The target is the flagellar secretion chaperone FliS from Burkholderiaceae.

Target sequence: MYAAHRAIGAYAQVGVETSVVDASPHRLIAMLFEAARAAISLASAAMQRGDVLVRLRAFDKVISIIGQGLQASLDRERGGEIATQLDTLYDYMLRRLLLANATNDAAILEEVDRLLAPLQEAWSEIGKPGVVAGHLSVVS

Starting minibinder sequence: MSLSELKEFLEENREEFKEILESGEYSRMEILQYIVKEYLESGGSEEDAADALIIGIKFLSKL

This is the structural model for those sequences.
Amino acid sequence: MYAAHRAIGAYAQVGVETSVVDASPHRLIAMLFEAARAAISLASAAMQRGDVLVRLRAFDKVISIIGQGLQASLDRERGGEIATQLDTLYDYMLRRLLLANATNDAAILEEVDRLLAPLQEAWSEIGKPGVVAGHLSVVS
Amino acid sequence: MSLSELKEFLEENREEFKEILESGEYSRMEILQYIVKEYLESGGSEEDAADALIIGIKFLSKL
């Protein structure tokens, strides 16, 4: 495993440099938002057709993405009050998803999707490069 | 690289990833960046990159 360990270190050290593939933290979080909403859509469709196996797999996927991906990626040390508020919101989503899965309630899935949508949009706006200085801008 | 091959790679190197994670030298995000980068650079499909990321997330959670 020496190659993997050194490769991880090299990647981290040159994180601000141009990469052949885009695996930046911003890109990864964007992928998680997209995947979570896709999994909710899949769960809803599976509910409508009575496909229990697909429904359970889709719920497992969205719960993993929100808890182990999005919530686990919060920077509580540097994120301050915003990170605390997001942590609470992700906790709420996870509790709602557990209930939706237990009761087969598609309305709760729709609620979680509506909560994710503005977060996804806000994340996309933060990552956009090159802008008028003095307002909102992100320099890569 | 297929997603099945990614899973095999991660399990074959489970102890090494566990040591890296436990060392505190790299954050969870840095390890996930490596996993996704290796998948894509080894011929993995951009279309499957999100699934590769989710595989990595689940793998790290079980270490």

All structures and binding effects described here are computed predictions, and none has been measured.

## A shorter acid

What does p.Glu46Asp do in a loop of the binder? It leaves predicted binding about the same. Neither glutamate nor aspartate makes steady contact with FliS here, and the starting sequence remains the working design.

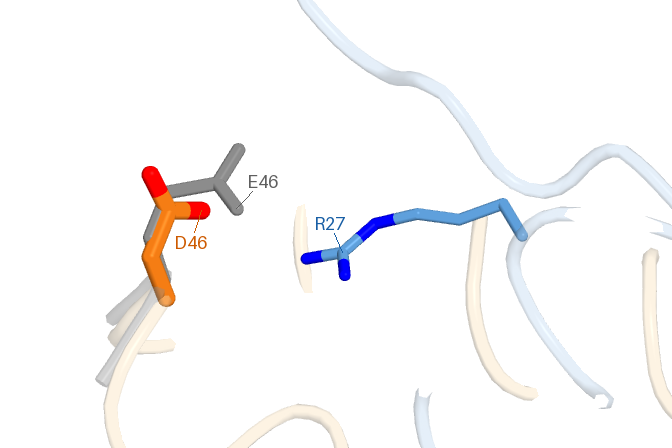
The p.Glu46Asp site and FliS Arg27, with the old side chain gray, the new one orange and target residues blue. Dashes in these pictures mark polar contacts in a single prediction; the text goes by what most predictions agree on, which may be fewer bonds.

## Arginine to tyrosine

How does p.Arg28Tyr fare in the binder's second helix? It is predicted to strengthen binding. Tyrosine keeps arginine's hydrogen bond to the backbone of FliS Gln68 and also rests against target Gln68, Ala72 and Ser73. A flat ring probably covers this stretch of helix better than a flexible, charged chain. Binder Tyr34 gains contact with FliS Tyr11 too, and this candidate becomes the working design.

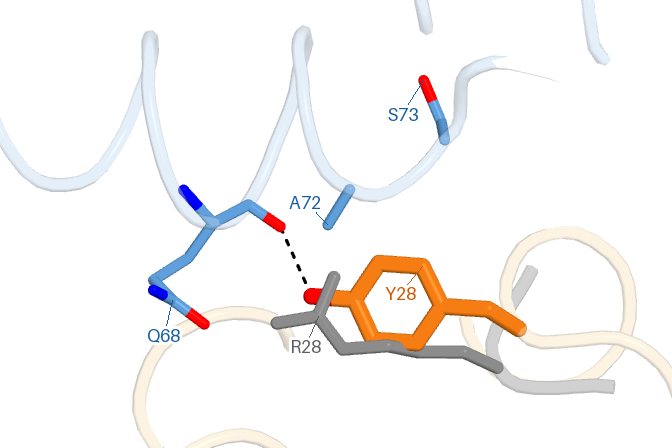
The p.Arg28Tyr mutation beside FliS Gln68, Ala72 and Ser73.

## Leucine and proline

What happens with p.Glu16Leu + p.Leu32Pro? The pair comes out far behind in the prediction, with no reliable bound arrangement. In the working design, Glu16 lies against FliS Ala4 and Leu32 grazes FliS Leu28. Proline may disrupt the second helix because it cannot donate a backbone hydrogen bond, though the pairing leaves the cause open.

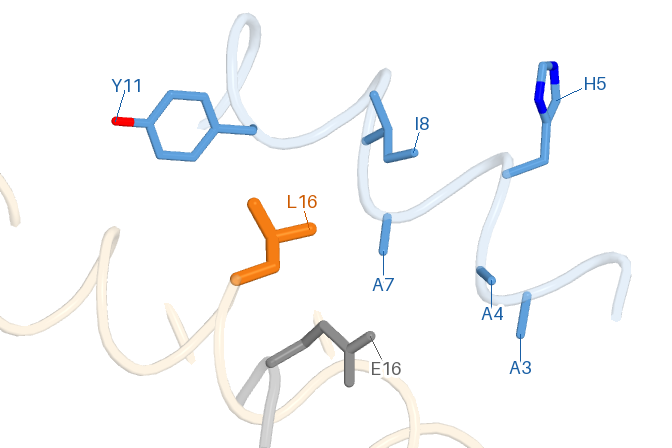
The p.Glu16Leu mutation near FliS Ala4, His5 and Ile8.

## Methionine and phenylalanine

Does p.Leu32Met + p.Tyr34Phe change the picture? Yes, it is predicted to strengthen binding. Met32 brushes FliS Leu28, as leucine did, and also target Ser73. The ring at 34, now without its hydroxyl, shifts from FliS Ile8 and Tyr11 to Ala7, a nonpolar neighbor that plausibly suits it.

Elsewhere, binder Ala50 gains FliS Met31, while binder Ile57 loses FliS Leu32. Neither mutation can be credited alone, and both join the working design.

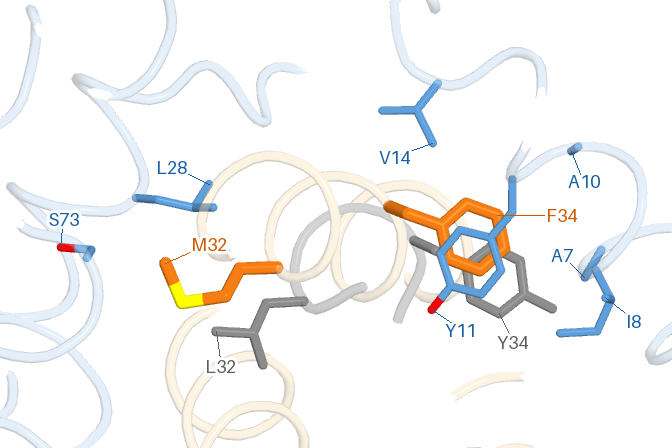
The p.Leu32Met + p.Tyr34Phe mutations, with FliS Ala7, Ile8, Tyr11, Leu28 and Ser73.

## Valine and glutamate

Where does p.Phe9Val + p.Tyr28Glu land? Far behind in the prediction, without a trustworthy placement on FliS. It removes the first-helix ring that meets target Ala4 and the ring covering target Gln68, Ala72 and Ser73. Losing either surface could be costly.

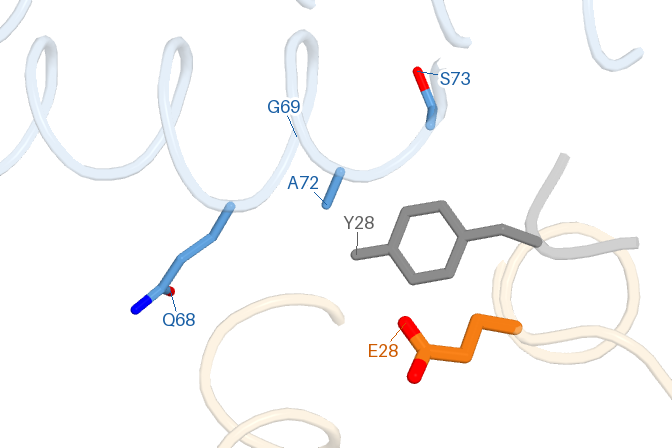
The p.Tyr28Glu mutation beside FliS Gln68, Ala72 and Ser73.

## A ring in the third helix

What is the effect of p.Ile57Tyr? It is predicted to weaken binding greatly, leaving the complex uncertain. Ile57 sits against FliS Gln68 and Gly69. Glycine lets a neighboring helix approach closely, so there may be too little room for tyrosine's long, rigid side chain.

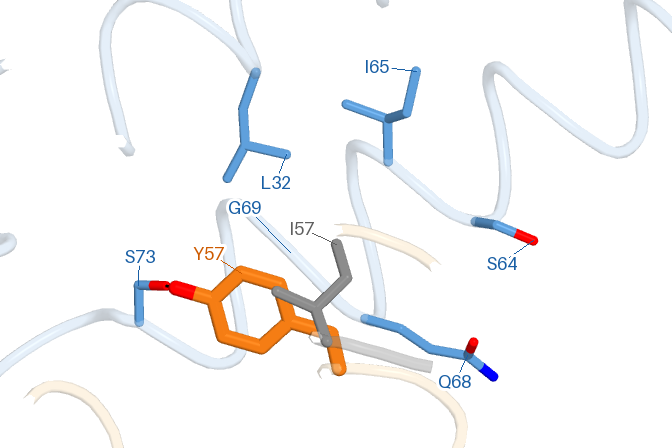
The p.Ile57Tyr mutation among FliS Ile65, Gln68 and Gly69.

## Histidine and leucine

How does p.Asn13His + p.Met32Leu compare? It comes out behind in the prediction. Asn13, in the first helix, touches FliS Ala4, whereas histidine finds no steady partner. Leu32 still grazes FliS Leu28 but no longer reaches Ser73. Binder Ile57 regains FliS Leu32, and binder Lys37 loses FliS Val21. The result fits a preference for methionine at 32, but histidine could equally be responsible.

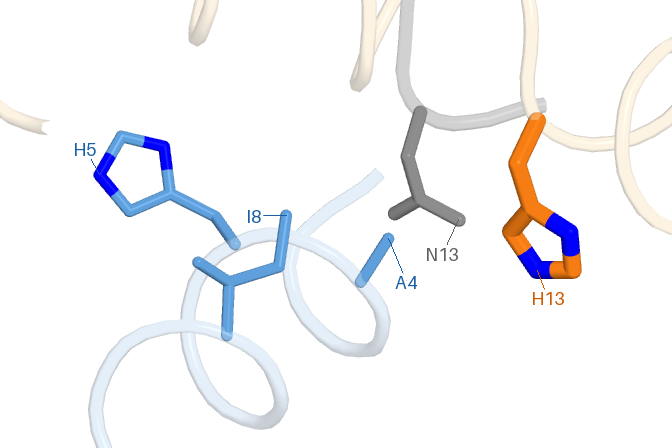
The p.Asn13His mutation near FliS Ala4, His5 and Ile8.

## A charge at position 29

What follows from p.Met29Glu in the second helix? Predicted binding weakens sharply, and the binder has no dependable docking position. Met29 nestles among FliS Pro25, Leu28 and Ile29. These nonpolar side chains offer a carboxylate nothing in exchange for the water it would shed, which likely explains the loss.

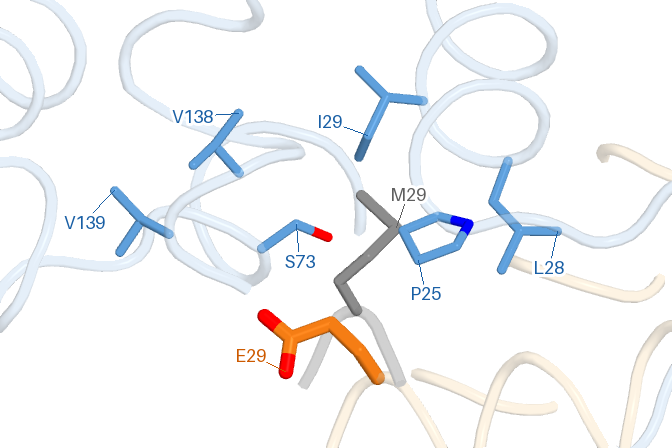
The p.Met29Glu mutation beside FliS Pro25, Leu28 and Ile29.

## Positions 33 and 49

What does the binder make of p.Gln33Phe + p.Ala49Glu? This candidate falls far behind in the prediction, with no clear binding mode. Gln33 lies against FliS Pro25 and Leu28 and hydrogen-bonds to the backbone of target Ala23, which phenylalanine's side chain cannot do. Ala49, in the third helix, only skims FliS Arg27 and Met31. The missing bond or added bulk could be to blame.

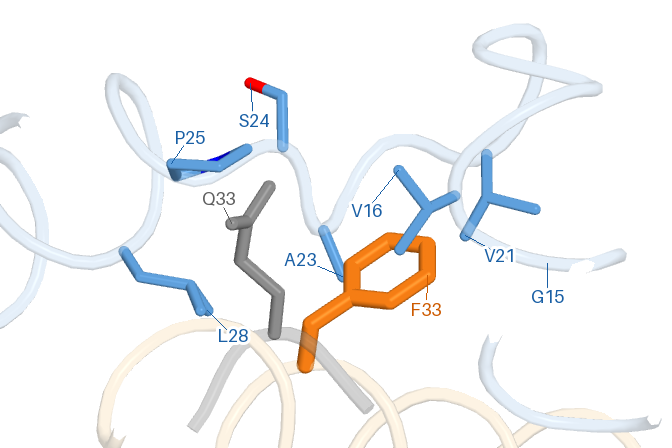
The p.Gln33Phe mutation near FliS Ala23, Pro25 and Leu28.

## Tryptophan and methionine

How does p.Ile20Trp + p.Tyr28Met turn out? It is predicted to weaken binding substantially. Trp20 reaches FliS Ile8 from the first helix, where isoleucine had no steady contact. Met28, however, only glances off target Gln68, giving up tyrosine's hydrogen bond and its contacts with Ala72 and Ser73. Binder Ile57 gains FliS Leu32, while binder Ala50 loses FliS Met31. Losing the tyrosine is a plausible cause, though tryptophan may contribute.

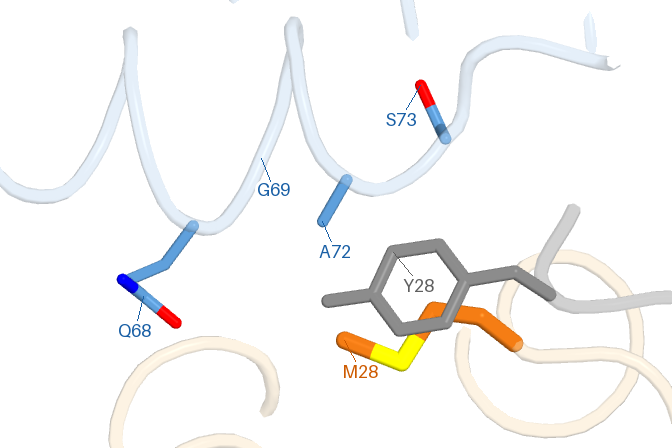
The p.Tyr28Met mutation beside FliS Gln68, Ala72 and Ser73.

## Exchanging nonpolar residues

What comes of p.Phe17Ile + p.Ala50Leu? Binding is predicted to weaken greatly, and no convincing complex emerges. Phe17 meets FliS Ile8, and Ala50 meets FliS Met31. Both positions stay nonpolar, so shape is the likelier issue: isoleucine has less reach than the ring, and leucine needs more room than alanine.

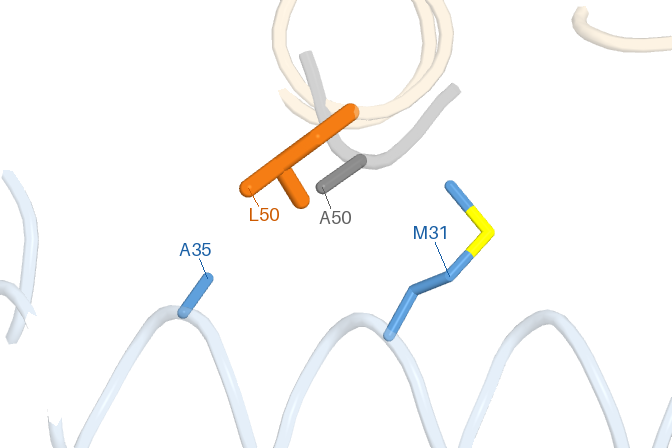
The p.Ala50Leu mutation beside FliS Met31 and Ala35.

## Removing a hydroxyl

Does p.Ser61Ala matter near the end of the third helix? It does, coming out behind in the prediction. Both residues touch FliS Gln68, so the contacts alone do not explain it. Serine hydrogen-bonds to that glutamine in the starting model, hinting that its hydroxyl is useful.

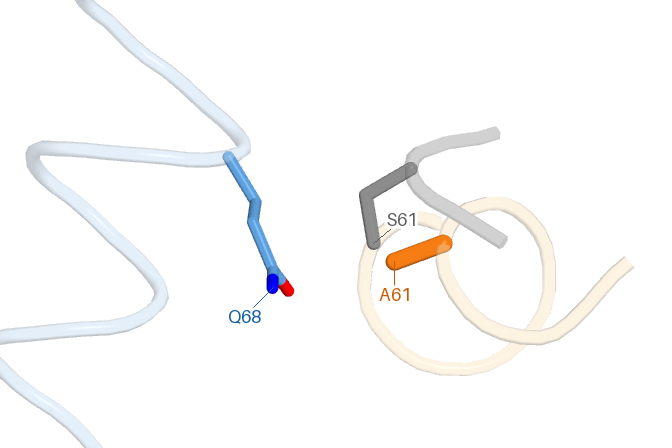
The p.Ser61Ala mutation beside FliS Gln68.

## Leucine to valine

What about p.Leu40Val in the second helix? It is predicted to weaken binding. Valine still touches Val21 in a FliS loop, but binder Lys37 and Glu41 both lose that residue, and binder Ala50 loses FliS Met31. The shorter side chain, which is also less at home in helices, may alter how this region sits.

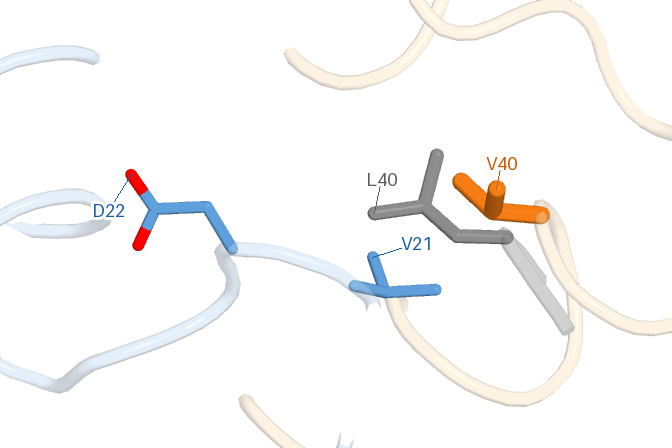
The p.Leu40Val mutation beside FliS Val21 and Asp22.

## Serine and leucine

How does the prediction treat p.Met32Ser + p.Ala49Leu? The pair comes out far behind, with its position on the target unresolved. The original contacts are light: Met32 with FliS Leu28 and Ser73, and Ala49 with FliS Arg27 and Met31. Serine might leave a gap or leucine might crowd its neighbors, but these effects cannot be separated.

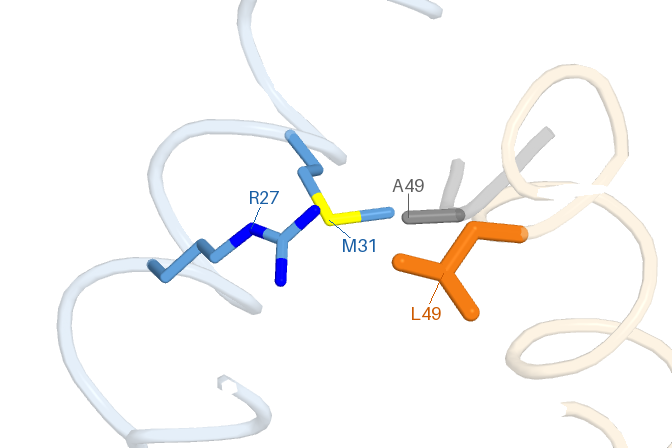
The p.Ala49Leu mutation beside FliS Arg27 and Met31.

## Tyrosine and aspartate

What does p.Lys37Tyr + p.Glu46Asp bring? It comes out ahead in the prediction. Tyr37 keeps lysine's contact with FliS Val21 and adds FliS Tyr11, linking the target's loop to a nearby helix. Glu46 by now forms a salt bridge with FliS Arg27, which aspartate preserves. Binder Phe17, Tyr26 and Ile54 lose contact with target Ile8, Ala12 and Lys61, respectively.

Since p.Glu46Asp alone made little difference, the broad ring at 37 is the likelier contributor, although that comparison used an earlier design. Both mutations enter the working design.

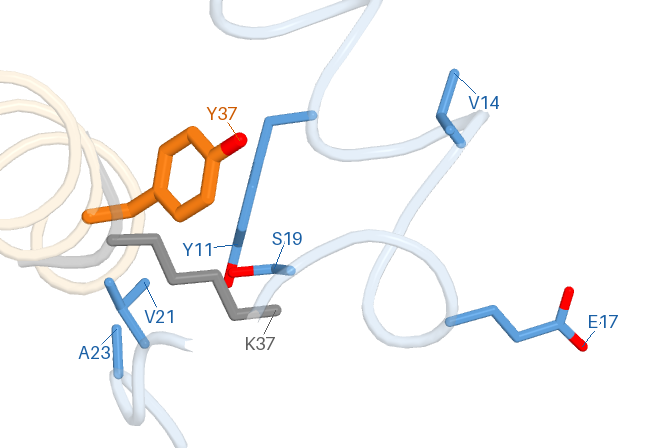
The p.Lys37Tyr mutation near FliS Tyr11 and Val21.

## Threonine and methionine

Where does p.Asp46Thr + p.Ile54Met leave the binder? Far behind in the prediction. Thr46 gives up the salt bridge to FliS Arg27 for a faint touch on Asp22. Met54 keeps isoleucine's contact with FliS Ile65 and adds Lys61, but binder Asp51 loses its salt bridge to that lysine. Binder Ala49 and Ala50 also lose FliS Met31, suggesting that the third helix sits less snugly.

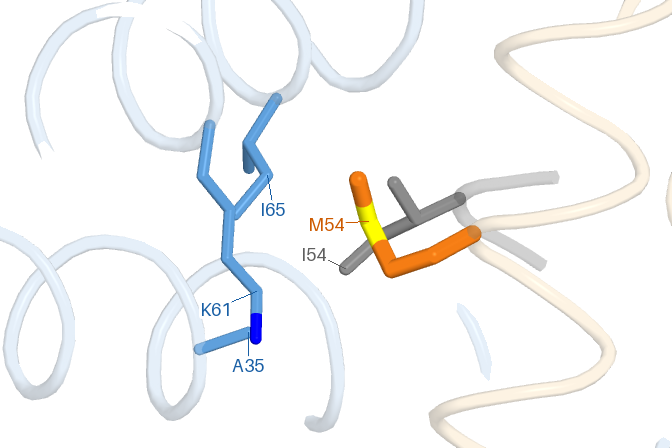
The p.Ile54Met mutation beside FliS Lys61 and Ile65.

## Glutamine to isoleucine

How does p.Gln33Ile perform? It is predicted to weaken binding severely, with no well-defined complex. Gln33 fits against FliS Tyr11, Pro25 and Leu28 while hydrogen-bonding to the backbone of Ala23. Isoleucine matches the nonpolar surroundings but, like phenylalanine, cannot supply that bond. This lone mutation suggests that glutamine's slim shape and polar tip matter.

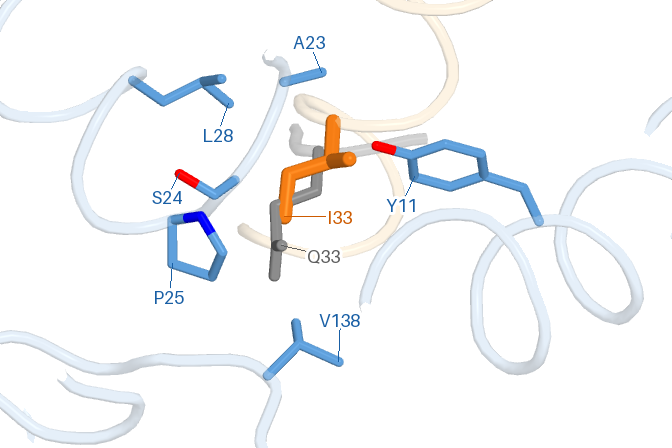
The p.Gln33Ile mutation among FliS Tyr11, Ala23, Pro25 and Leu28.

## Positions 28 and 36

What is the result of p.Tyr28Ser + p.Val36Leu? Predicted binding is much weaker, and the binder cannot be placed reliably. Serine is too small to cover FliS Gln68, Ala72 and Ser73 as tyrosine does. Val36 already meets FliS Ala23 and Leu28, where leucine might be cramped. Either mutation could account for the drop.

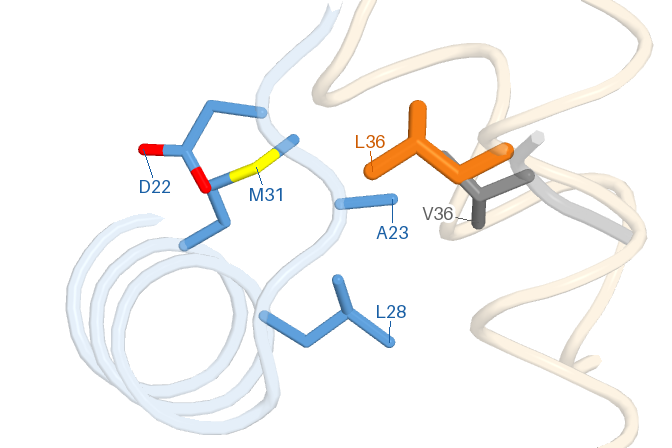
The p.Val36Leu mutation beside FliS Ala23 and Leu28.

## Leucine and phenylalanine

Does p.Asn13Leu + p.Tyr26Phe shift the balance? Predicted binding is essentially unchanged. Leu13 loses asparagine's light contacts with FliS Ala3 and Ala4, while Phe26, in a loop, keeps target Ile8 and adds Gly9. Binder Glu16 trades a hydrogen bond to the backbone of FliS Ala4 for contact with Met1. These changes may be minor or may cancel, and the working design stays as it is.

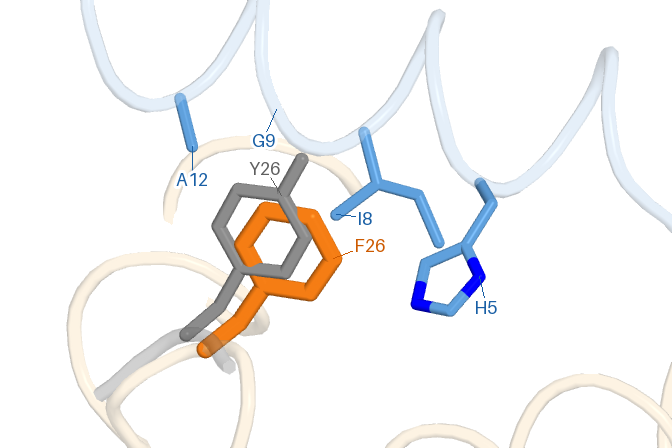
The p.Tyr26Phe mutation near FliS Ile8 and Gly9.

## What FliS favors

The best design carries p.Arg28Tyr + p.Leu32Met + p.Tyr34Phe + p.Lys37Tyr + p.Glu46Asp. It comes out far ahead of the start in the prediction, with a confidently modelled interface.

Final sequence: MSLSELKEFLEENREEFKEILESGEYSYMEIMQFIVYEYLESGGSDEDAADALIIGIKFLSKL

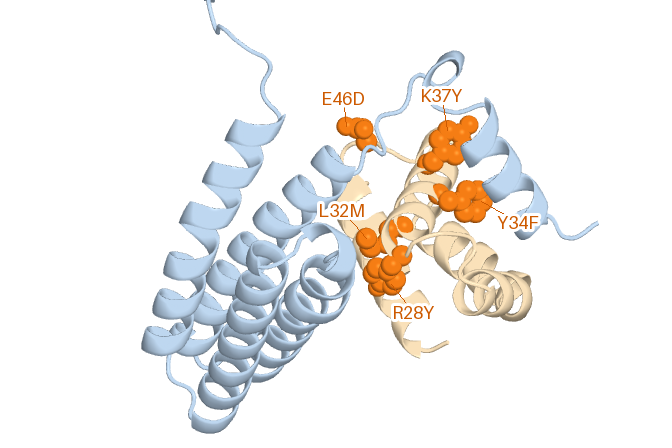
The final complex, with FliS pale blue, the binder pale orange and side chains that differ from the start as orange spheres.

The predictions favor a second helix that combines aromatic cover with a well-placed polar group. Tyr28 covers FliS Gln68, Ala72 and Ser73, while Phe34 and Tyr37 lie along the surface formed by target Ala7, Ile8, Tyr11 and Val21. Nonpolar Met29 meets FliS Pro25 and Ile29, and Gln33 bonds to the backbone of FliS Ala23. Leucine is preferred to valine at 40, while the support for Met32 and Phe34 is shared.

In the third helix, the models favor Ile57 against FliS Gly69 and Ser61 beside FliS Gln68. Small Ala49 and Ala50 meet target Met31, with Leu53 and Ile54 extending the nonpolar face. Binder Asp46, Asp51 and Lys58 pair with FliS Arg27, Lys61 and Asp60, respectively, though the worth of each salt bridge is not isolated.

The clearest things to avoid, according to the predictions, are an acid at 29, a nonpolar replacement at 33 and a bulky ring at 57. Paired mutations also counsel against removing Tyr28, enlarging residues 36, 49 or 50, and putting proline in the second helix.